Biochemist: What are we looking at, and which two sequences do we start from? I have them here.

Target, a bacterial coiled coil domain-containing protein, possibly one domain of it: MSKKDELVHEIKAQIDEWSAEIEILEKQIEKAKPDIKVKQEEQLSLLRNKYYEAKQKLLDVQSSSEEAWDDIKEGIEDSWKSIQSAFSKALLRFK

Starting binder, a nanobody: QVQLQESGGGLVQAGDSLRLSCAASGRTDSTKAMGWFRQAPGKEREFVAGITLRDGITHYADFVKGRFTISRDNVKNTVYLQMNSLKPEDTAVYYCAAGKSLLAAYDGDYVDYWGQGTQVTVSS

In silico complex, binder last:
């Protein structure tokens, strides 16, 4: 399969994993004391932002032409790795 | 059910290296993170290193300071902890950990499965 199709599959799988993780955290926040809840909602917002960036990246990859792919793939892959790193950093701060 | 089997512990001198291994078996398809924790006598279990299995993002406790490296082999369902420049204060039982939440790579409260532990002893 094309390298583009492999990246699309990877991004979709990551989005599904992050969506499920966000649901877990939403349930934790529902049980938290009010002062902890405010802090946790701020951290969850950061995670949601990165999740939405991943969804936008998926659309960008899907809309790119196969002819242009070789020209842009390294930039897209670097941007994707940055989004993954940023989500991980935001998740670490949630504690 | 997931079973975790640690190996590689032992008695070594300060400055030596050890490599710990943890093989996961059973229903590993729902496991999102694995890691290593340690417990010295009379102390609480503490985080050492974690890794997210899909994207391979690693995290380390501050006391590691570049001495330890966690890695994964998803084909073997195994994670490793390469421990270099060992110090007497690294003496502890080292536990493999796995969880269904990505937070298991950082926080023991999110660990669903623990290994039995392997003893690491570092003498002067």
């Amino acid at each position: 399969m094309s390298k583009k199709d492999e990246l699309v599959h990877e991004i979709k799988a990551q989005i599904d994993e992050w969506s499920a993780e966000i649901e877990i955290l939403e349930k934790q926040i529902e049980k938290a004391k009010p002062d902890i809840k405010v802090k946790q909602e701020e951290q969850l917002s950061l995670l949601r932002n990165k999740y939405y960036e991943a969804k936008q990246k998926l659309l960008d990859v899907q809309s790119s032409s196969e002819e242009a792919w070789d020209d842009i793939k390294e930039g897209i892959e670097d941007s994707w790795k940055s989004i993954q790193s940023a989500f991980s950093k935001a998740l670490l701060r949630f504690k | 059910q997931v079973q975790l089997q640690e190996s590689g512990g032992g008695l070594v001198q300060a400055g030596d290296s050890l490599r710990l291994s943890c093989a996961a078996s059973g229903r590993t398809d729902s496991t999102k993170a694995m890691g290593w924790f340690r417990q010295a006598p009379g102390k609480e279990r503490e985080f050492v290193a974690g890794i997210t299995l899909r994207d391979g993002i690693t995290h380390y406790a501050d006391f590691v300071k570049g001495r330890f490296t966690i890695s994964r082999d998803n084909v073997k369902n195994t994670v490793y902890l390469q421990m270099n420049s060992l110090k007497p204060e690294d003496t502890a039982v080292y536990y493999c950990a796995a969880g269904k939440s990505l937070l298991a790579a950082y926080d023991g409260d999110y660990v669903d499965y623990w290994g039995q532990g392997t003893q690491v002893t570092v003498s002067s």

Structural biologist: Every structure and every effect we discuss is computed; nobody has measured binding here, so whether any of these designs binds is unknown. Residues are numbered sequentially along each chain, not by an antibody scheme.

Biochemist: What does the site look like?

Structural biologist: It spans two helical stretches of the target. One offers Ala13, Gln14, Glu17, Glu21 and Leu25, so it is largely polar and acidic. The other offers Gln84, Ser88, Leu91 and Leu92, which run from polar to greasy. In the starting model, the binder's Lys32 in CDR1 and Arg54 and Asp55 in CDR2 lie over the polar part, with Ile57 against Ser88. In CDR3, Ser101 and Leu102 meet Glu21, while Leu103 and Tyr106 cover the leucines.

Biochemist: Let's begin in CDR2. Ile57 rests against the target's Ser88. I was wondering whether p.Ile57Gln is predicted to make this a weaker binder.

Structural biologist: Yes, a weaker binder is predicted, by a plain margin, so the parent sequence is unchanged. The variant has no reliable modelled placement, so there are no new contacts to read. Glutamine should tolerate a polar neighbor like Ser88, so the contacts don't explain the loss.

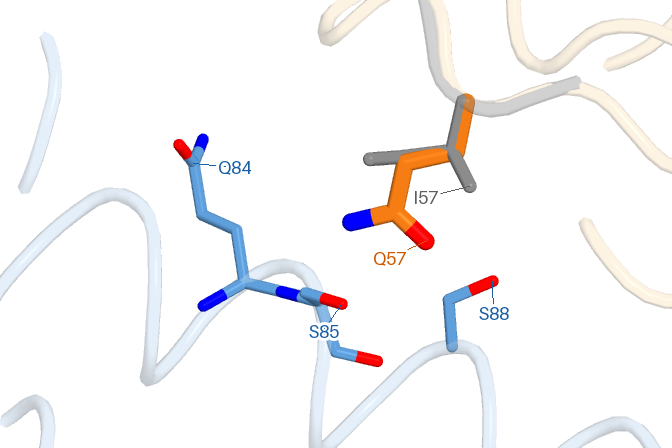
Close-up of p.Ile57Gln laid onto the parent's pose, with the old side chain in gray, the new one in orange and the target's Gln84, Ser85 and Ser88 in blue. In every panel, a dashed line is a polar contact in that particular model; the discussion ignores those that don't recur across predictions.

Biochemist: Next, CDR3. Tyr106 hydrogen-bonds to the target's Ser88 and lies against Leu91 and Leu92. Is p.Tyr106Gln likely to be harmful to binding?

Structural biologist: Yes, likely harmful: the prediction is plainly worse, and tyrosine stays. The model can't settle on a pose for this candidate. Glutamine is polar but has no aromatic ring, so it probably covers the two leucines poorly.

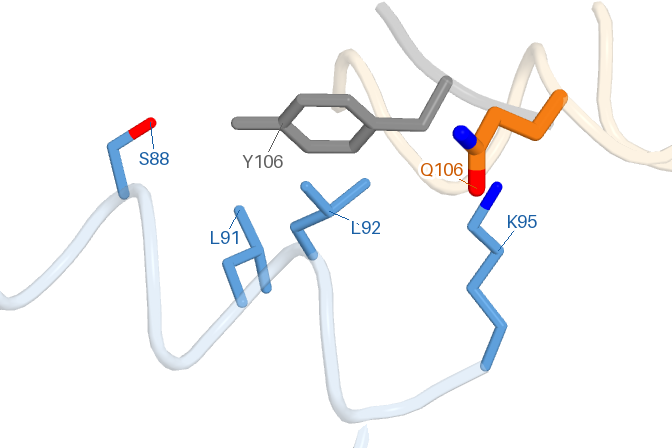
Close-up of p.Tyr106Gln laid onto the parent's pose, with the target's Ser88, Leu91, Leu92 and Lys95.

Biochemist: Leu103 sits in the same loop, against the target's Leu25 and Leu91. Does p.Leu103His reduce how well the binder is expected to hold the target?

Structural biologist: Yes, the predicted hold is plainly reduced, and Leu103 is kept. Again the modelled pose is too uncertain to interpret. Histidine is more polar than leucine, which probably suits a greasy patch less well.

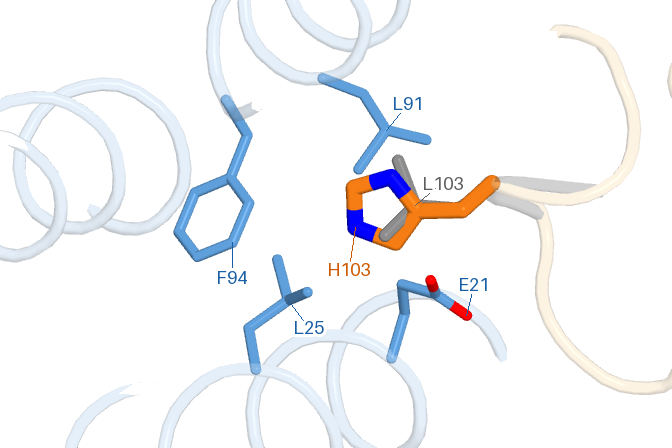
Close-up of p.Leu103His laid onto the parent's pose, with the target's Glu21, Leu25, Leu91 and Phe94.

Biochemist: Asp107 has no steady contact with the target. Does the p.Asp107Ser variant retain, exceed or fall short of the parent's predicted binding?

Structural biologist: It exceeds it, by a plain margin in the predictions, so Ser107 is carried forward in a new parent sequence. The serine only grazes the target's Lys95, but the neighboring Tyr106 now rests against that lysine as well. That may help, though an acid near a lysine would not seem a handicap, so the contacts explain the gain only in part.

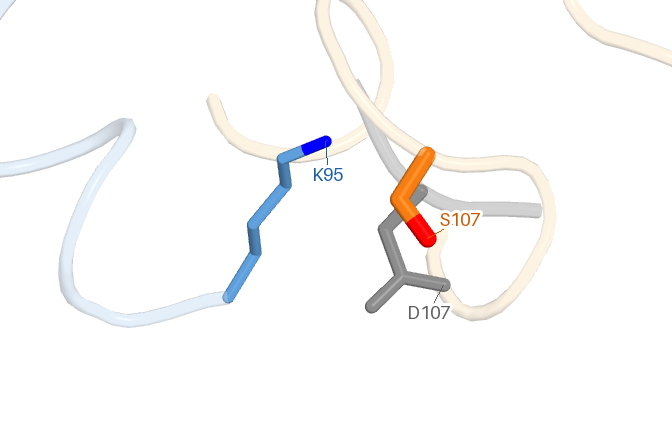
Close-up of p.Asp107Ser with the target's Lys95.

Biochemist: With Ser107 in place, Tyr106 touches Leu91, Leu92 and Lys95 and hydrogen-bonds to Ser88, all on the target. Would p.Tyr106Ile be a step backward for this binder?

Structural biologist: Yes, predicted binding worsens by a large margin, and the parent stands. No dependable pose comes out of the model. Isoleucine is greasy enough for leucines, but it has neither the ring nor the hydroxyl, so it cannot keep the bond to Ser88.

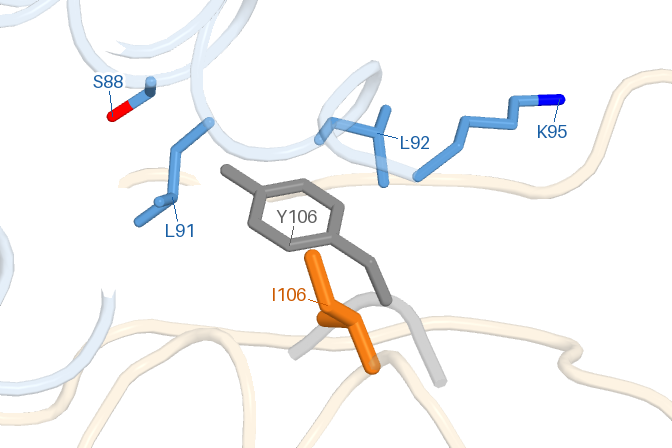
Close-up of p.Tyr106Ile with the target's Ser88, Leu91, Leu92 and Lys95.

Biochemist: Back to CDR2. Arg54 forms a salt bridge with the target's Glu17 and also touches Ala13 and Gln14. Is the interaction likely to be reinforced by p.Arg54Gln?

Structural biologist: No, it is likely undermined, with a large predicted loss, so Arg54 remains. The variant's placement is not trustworthy. Glutamine is polar but uncharged, so the salt bridge to Glu17 is no longer possible, and that is the likeliest reason.

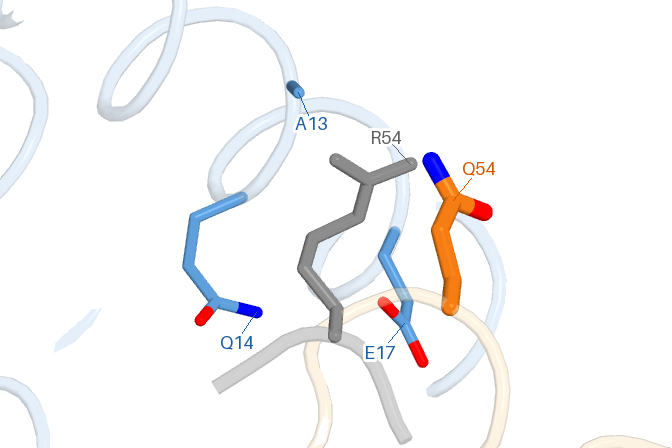
Close-up of p.Arg54Gln with the target's Ala13, Gln14 and Glu17.

Biochemist: Beside it, Asp55 makes only slight contact with the target's Gln14 and Gln84. Is p.Asp55Glu expected to give a weaker binder?

Structural biologist: Yes, a much weaker one by prediction, and Asp55 is retained. There is no firm pose to inspect. The charge is the same, so the extra length of glutamate is the likelier problem, but that is a guess.

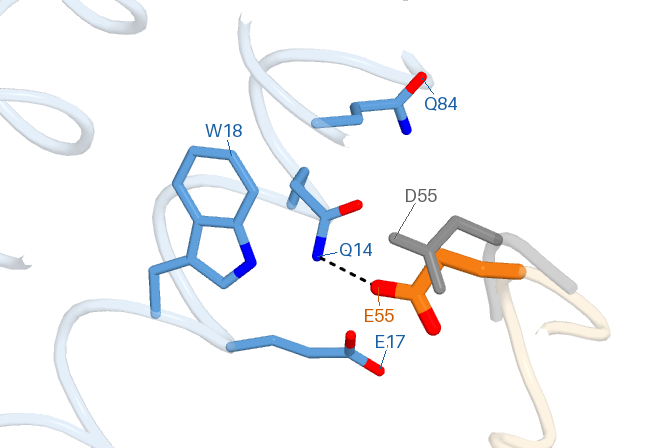
Close-up of p.Asp55Glu with the target's Gln14, Glu17, Trp18 and Gln84.

Biochemist: In the current parent, Leu103 lies against the target's Leu91 and Phe94. Is p.Leu103Pro likely to be harmful?

Structural biologist: Yes, likely harmful, and the predicted drop is large. The parent is unchanged. The model offers no pose worth reading. Proline is smaller and stiffens the backbone, so it may both cover less of the greasy patch and disturb the loop.

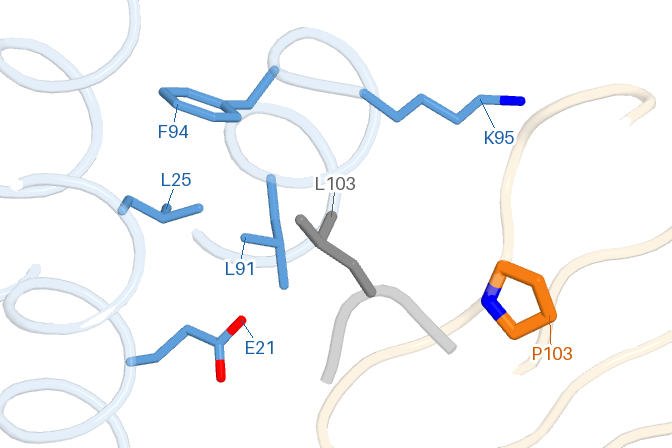
Close-up of p.Leu103Pro laid onto the parent's pose, with the target's Glu21, Leu25, Leu91, Phe94 and Lys95.

Biochemist: Ser101 hydrogen-bonds to the target's Glu21. Does p.Ser101Lys reduce how firmly the binder is predicted to hold on?

Structural biologist: Yes, the hold is much reduced in the predictions, and Ser101 stays. The candidate's pose is unresolved. A positive charge facing Glu21 looks sensible on paper, so the contacts don't explain this result.

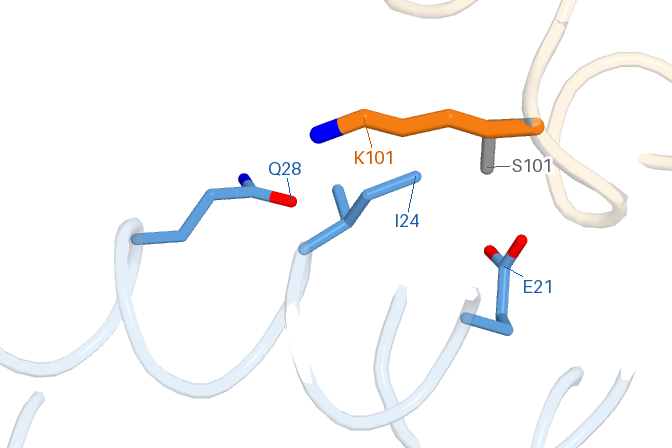
Close-up of p.Ser101Lys laid onto the parent's pose, with the target's Glu21, Ile24 and Gln28.

Biochemist: Tyr106 once more, with its hydrogen bond to Ser88 and its contacts to Leu91, Leu92 and Lys95 on the target. Does p.Tyr106Leu retain, exceed or fall short of the parent's predicted binding?

Structural biologist: It falls short, by a plain margin in the model, so tyrosine is kept. This time there is a pose to read: leucine touches only the target's Leu92, and the binder's Lys32 loses a salt bridge with Glu21. As with isoleucine, a greasy side chain without the ring and hydroxyl probably can't replace tyrosine.

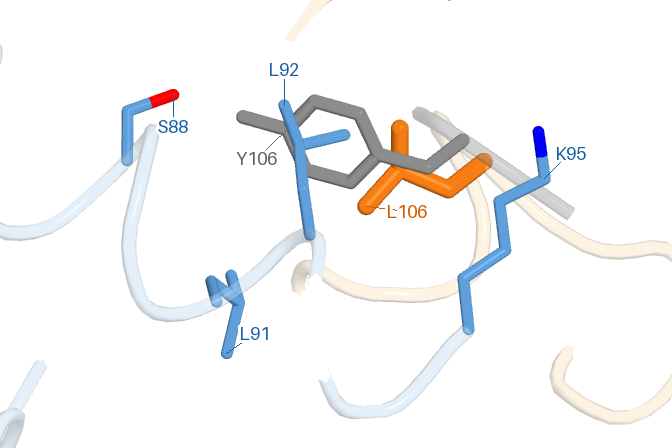
Close-up of p.Tyr106Leu with the target's Ser88, Leu91, Leu92 and Lys95.

Biochemist: Leu102 touches the target's Glu17, Glu21 and Leu91, and its backbone hydrogen-bonds to Glu21. Would p.Leu102Trp be a step backward?

Structural biologist: Yes, a large one by prediction, and Leu102 is retained. The model gives no placement we can rely on. Tryptophan is much bulkier than leucine, so it may simply not fit in the same space.

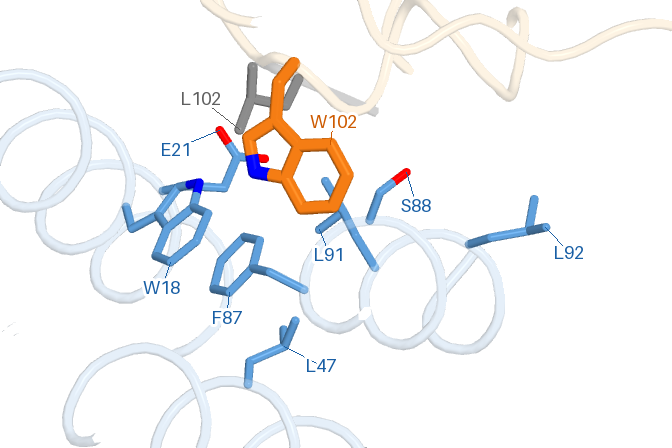
Close-up of p.Leu102Trp laid onto the parent's pose, with the target's Trp18, Glu21, Leu47, Phe87, Ser88, Leu91 and Leu92.

Biochemist: Asp55 still has just a light touch on Gln14 and Gln84 of the target. Is the interaction likely to be reinforced by p.Asp55Gly?

Structural biologist: No, likely undermined: predicted binding is plainly worse, and the aspartate stays. Glycine has no side chain and makes no steady contact. Elsewhere in the binder, Lys32 loses its salt bridge with Glu21 and Tyr106 its hydrogen bond to Ser88. Asp55 may therefore matter more than its own light contacts suggest.

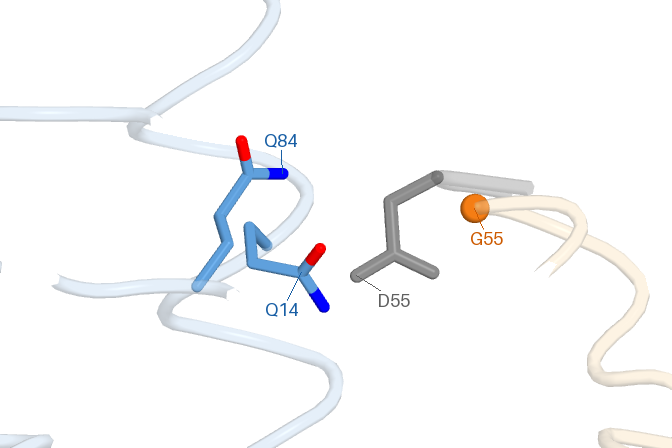
Close-up of p.Asp55Gly with the target's Gln14 and Gln84.

Biochemist: Arg54 again, with its salt bridge to the target's Glu17 and its contacts to Ala13 and Gln14. Is p.Arg54Met predicted to make a weaker binder?

Structural biologist: Yes, a far weaker one by prediction, so the arginine is kept. No pose can be trusted here either. Methionine is long but uncharged. Like glutamine, it cannot pair with Glu17, which points to the positive charge.

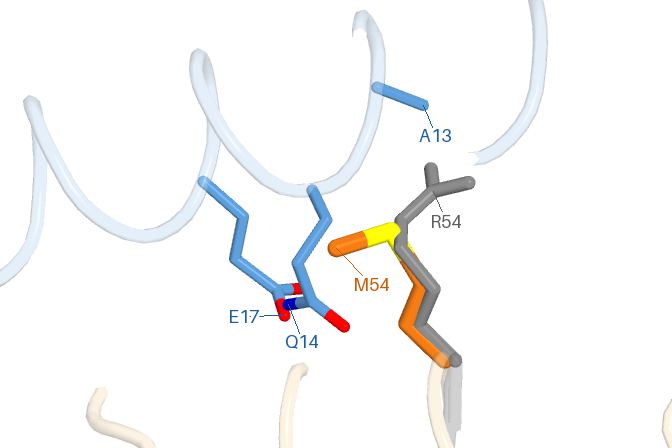
Close-up of p.Arg54Met laid onto the parent's pose, with the target's Ala13, Gln14 and Glu17.

Biochemist: Now p.Ile57Gln comes round a second time, with Ser107 in the parent. Ile57 still rests against the target's Ser88. Is the substitution likely to be harmful in this setting?

Structural biologist: No, likely beneficial, and by a large predicted margin. Gln57 is carried forward alongside Ser107. It touches Ser88 as isoleucine did, and the binder's Asp55 now sits more firmly against Gln14. A polar side chain plausibly suits this polar patch. Still, the same substitution was predicted to hurt before Ser107 was present, and the contacts don't explain the reversal, so this position deserves caution.

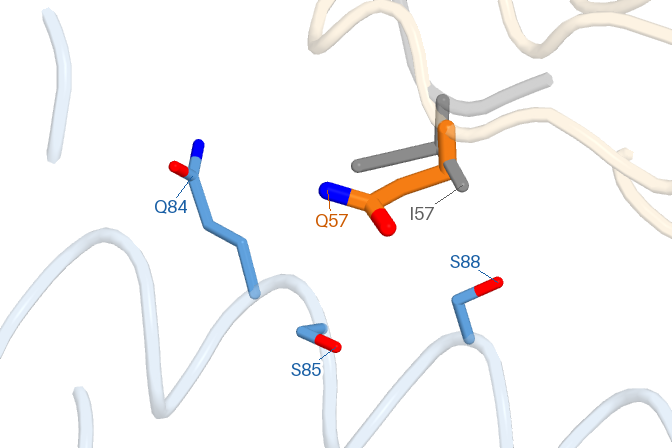
Close-up of p.Ile57Gln with the target's Gln84, Ser85 and Ser88.

Biochemist: In this parent, Leu103 rests against the target's Leu91. Does p.Leu103Ile reduce the predicted hold?

Structural biologist: Yes, the expected hold is plainly reduced, and leucine remains. Oddly, isoleucine touches more of the target: Leu25, Leu91 and Phe94. Contacts alone therefore don't explain the loss. The two side chains are equally greasy but differ in shape, which may matter.

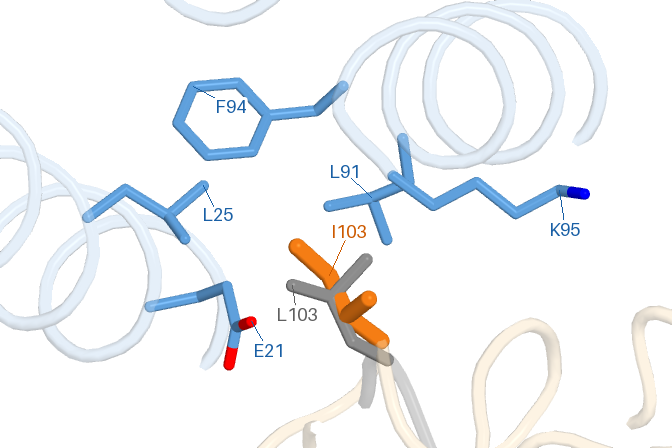
Close-up of p.Leu103Ile with the target's Glu21, Leu25, Leu91, Phe94 and Lys95.

Biochemist: Ser101 keeps its hydrogen bond to the target's Glu21. Does p.Ser101Pro retain, exceed or fall short of the parent's predicted binding?

Structural biologist: It falls far short in the predictions, so serine stays for now. The model finds no convincing pose. Proline's side chain cannot hydrogen-bond to Glu21, and its rigidity may also upset the loop.

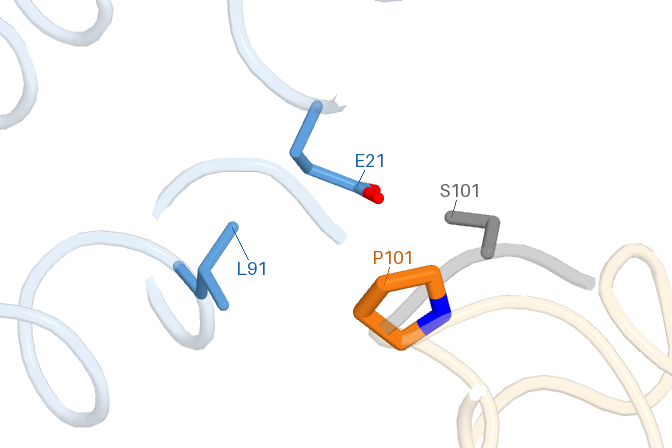
Close-up of p.Ser101Pro laid onto the parent's pose, with the target's Glu21 and Leu91.

Biochemist: Gln57, now part of the parent, touches the target's Ser88. Would p.Gln57Asn be a step backward?

Structural biologist: Yes, predicted binding is plainly worse, and Gln57 is kept. Asparagine still reaches Ser88, but two contacts made by other binder residues disappear: Asp55 against Gln14, and Tyr106's hydrogen bond to Ser88. Asparagine is equally polar but shorter, so length may count here as well as polarity.

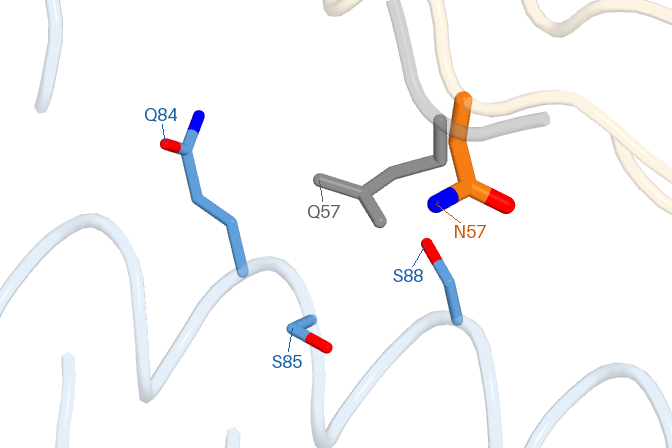
Close-up of p.Gln57Asn with the target's Gln84, Ser85 and Ser88.

Biochemist: One more at Ser101, which hydrogen-bonds to the target's Glu21. Is the interaction likely to be reinforced by p.Ser101Arg?

Structural biologist: Yes, likely reinforced, by a plain predicted margin, and Arg101 joins the parent sequence. It forms a salt bridge with Glu21, hydrogen-bonds to Gln28 and lies against Ile24. Other binder residues gain too: Gln57 touches Ser85, Ser107 touches Lys95, and Tyr110 hydrogen-bonds to the backbone of Phe94. Leu102 gives up its contact and backbone hydrogen bond with Glu21. The new charge pairing probably outweighs that. Lysine carries the same charge yet was predicted to fail, although in a parent that still had Ile57, so charge alone is not a sufficient account.

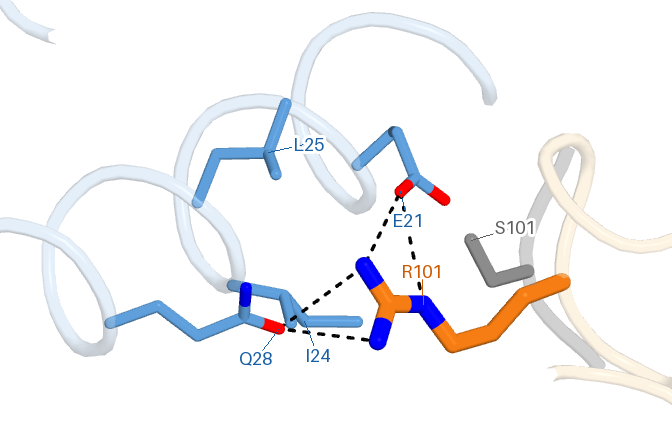
Close-up of p.Ser101Arg with the target's Glu21, Ile24, Leu25 and Gln28.

Biochemist: That brings up Tyr110, whose side chain hydrogen-bonds to the backbone of the target's Phe94 and which also touches Lys95. Is p.Tyr110Asn expected to give a weaker binder?

Structural biologist: Not weaker, just about equivalent by prediction, so the parent keeps its tyrosine. Asparagine makes no steady contact with the target. Losing both interactions at so little predicted cost suggests that they contribute little.

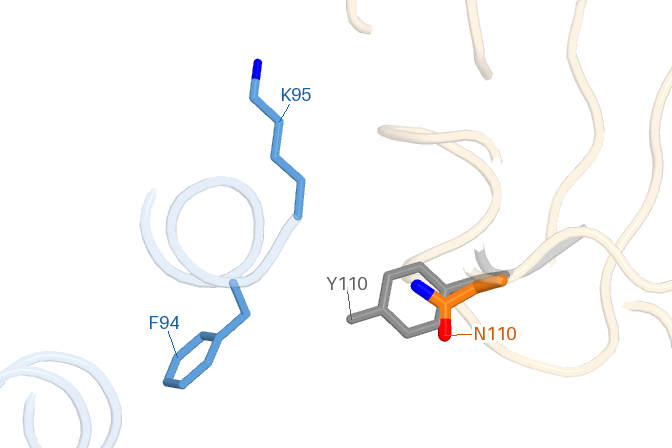
Close-up of p.Tyr110Asn with the target's Phe94 and Lys95.

Biochemist: So which design finishes as the overall best?

Structural biologist: The parent that carries p.Ile57Gln/p.Ser101Arg/p.Asp107Ser. It is predicted to bind far better than the starting nanobody, and its modelled interface is confident.

Final binder: QVQLQESGGGLVQAGDSLRLSCAASGRTDSTKAMGWFRQAPGKEREFVAGITLRDGQTHYADFVKGRFTISRDNVKNTVYLQMNSLKPEDTAVYYCAAGKRLLAAYSGDYVDYWGQGTQVTVSS

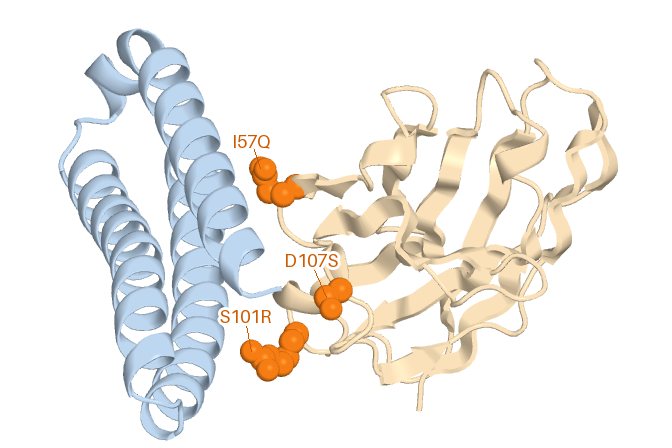
The whole final complex, with the target in pale blue, the binder in pale orange, and the side chains that differ from the start as orange spheres.

Biochemist: What, then, does this target want from a binder?

Structural biologist: The predictions favor matching each part of the site with its own chemistry. Opposite the target's Glu17, keep the positive charge of Arg54; both uncharged replacements are predicted to be far worse. Opposite Glu21, position 101 favors arginine, which also reaches Gln28 and Ile24. Lysine and proline both do badly there, so a positive charge by itself is no guarantee.

Biochemist: And the greasy side of the site?

Structural biologist: Over Leu91 and Leu92, position 106 favors tyrosine, which combines an aromatic ring with a hydrogen bond to Ser88. Glutamine, isoleucine and leucine each lack the ring, and all are predicted to lose. Position 103 favors leucine itself: histidine, proline and even isoleucine fall short, the last for no reason visible in the contacts. At 102, keep leucine and avoid the bulk of tryptophan.

Biochemist: Which lessons are less certain?

Structural biologist: Asp55 seems worth keeping, since both a longer acid and no side chain at all are predicted to hurt, but its direct contacts are modest. At 57, glutamine is favored over isoleucine and asparagine once Ser107 is present, though not before. At 107, serine is favored over aspartate, with only part of the reason visible. Position 110 looks tolerant, at least of asparagine. In short, the predictions favor placing arginines against the acids, tyrosine and leucines against the greasy helix face, and a polar side chain of the right length near Ser88.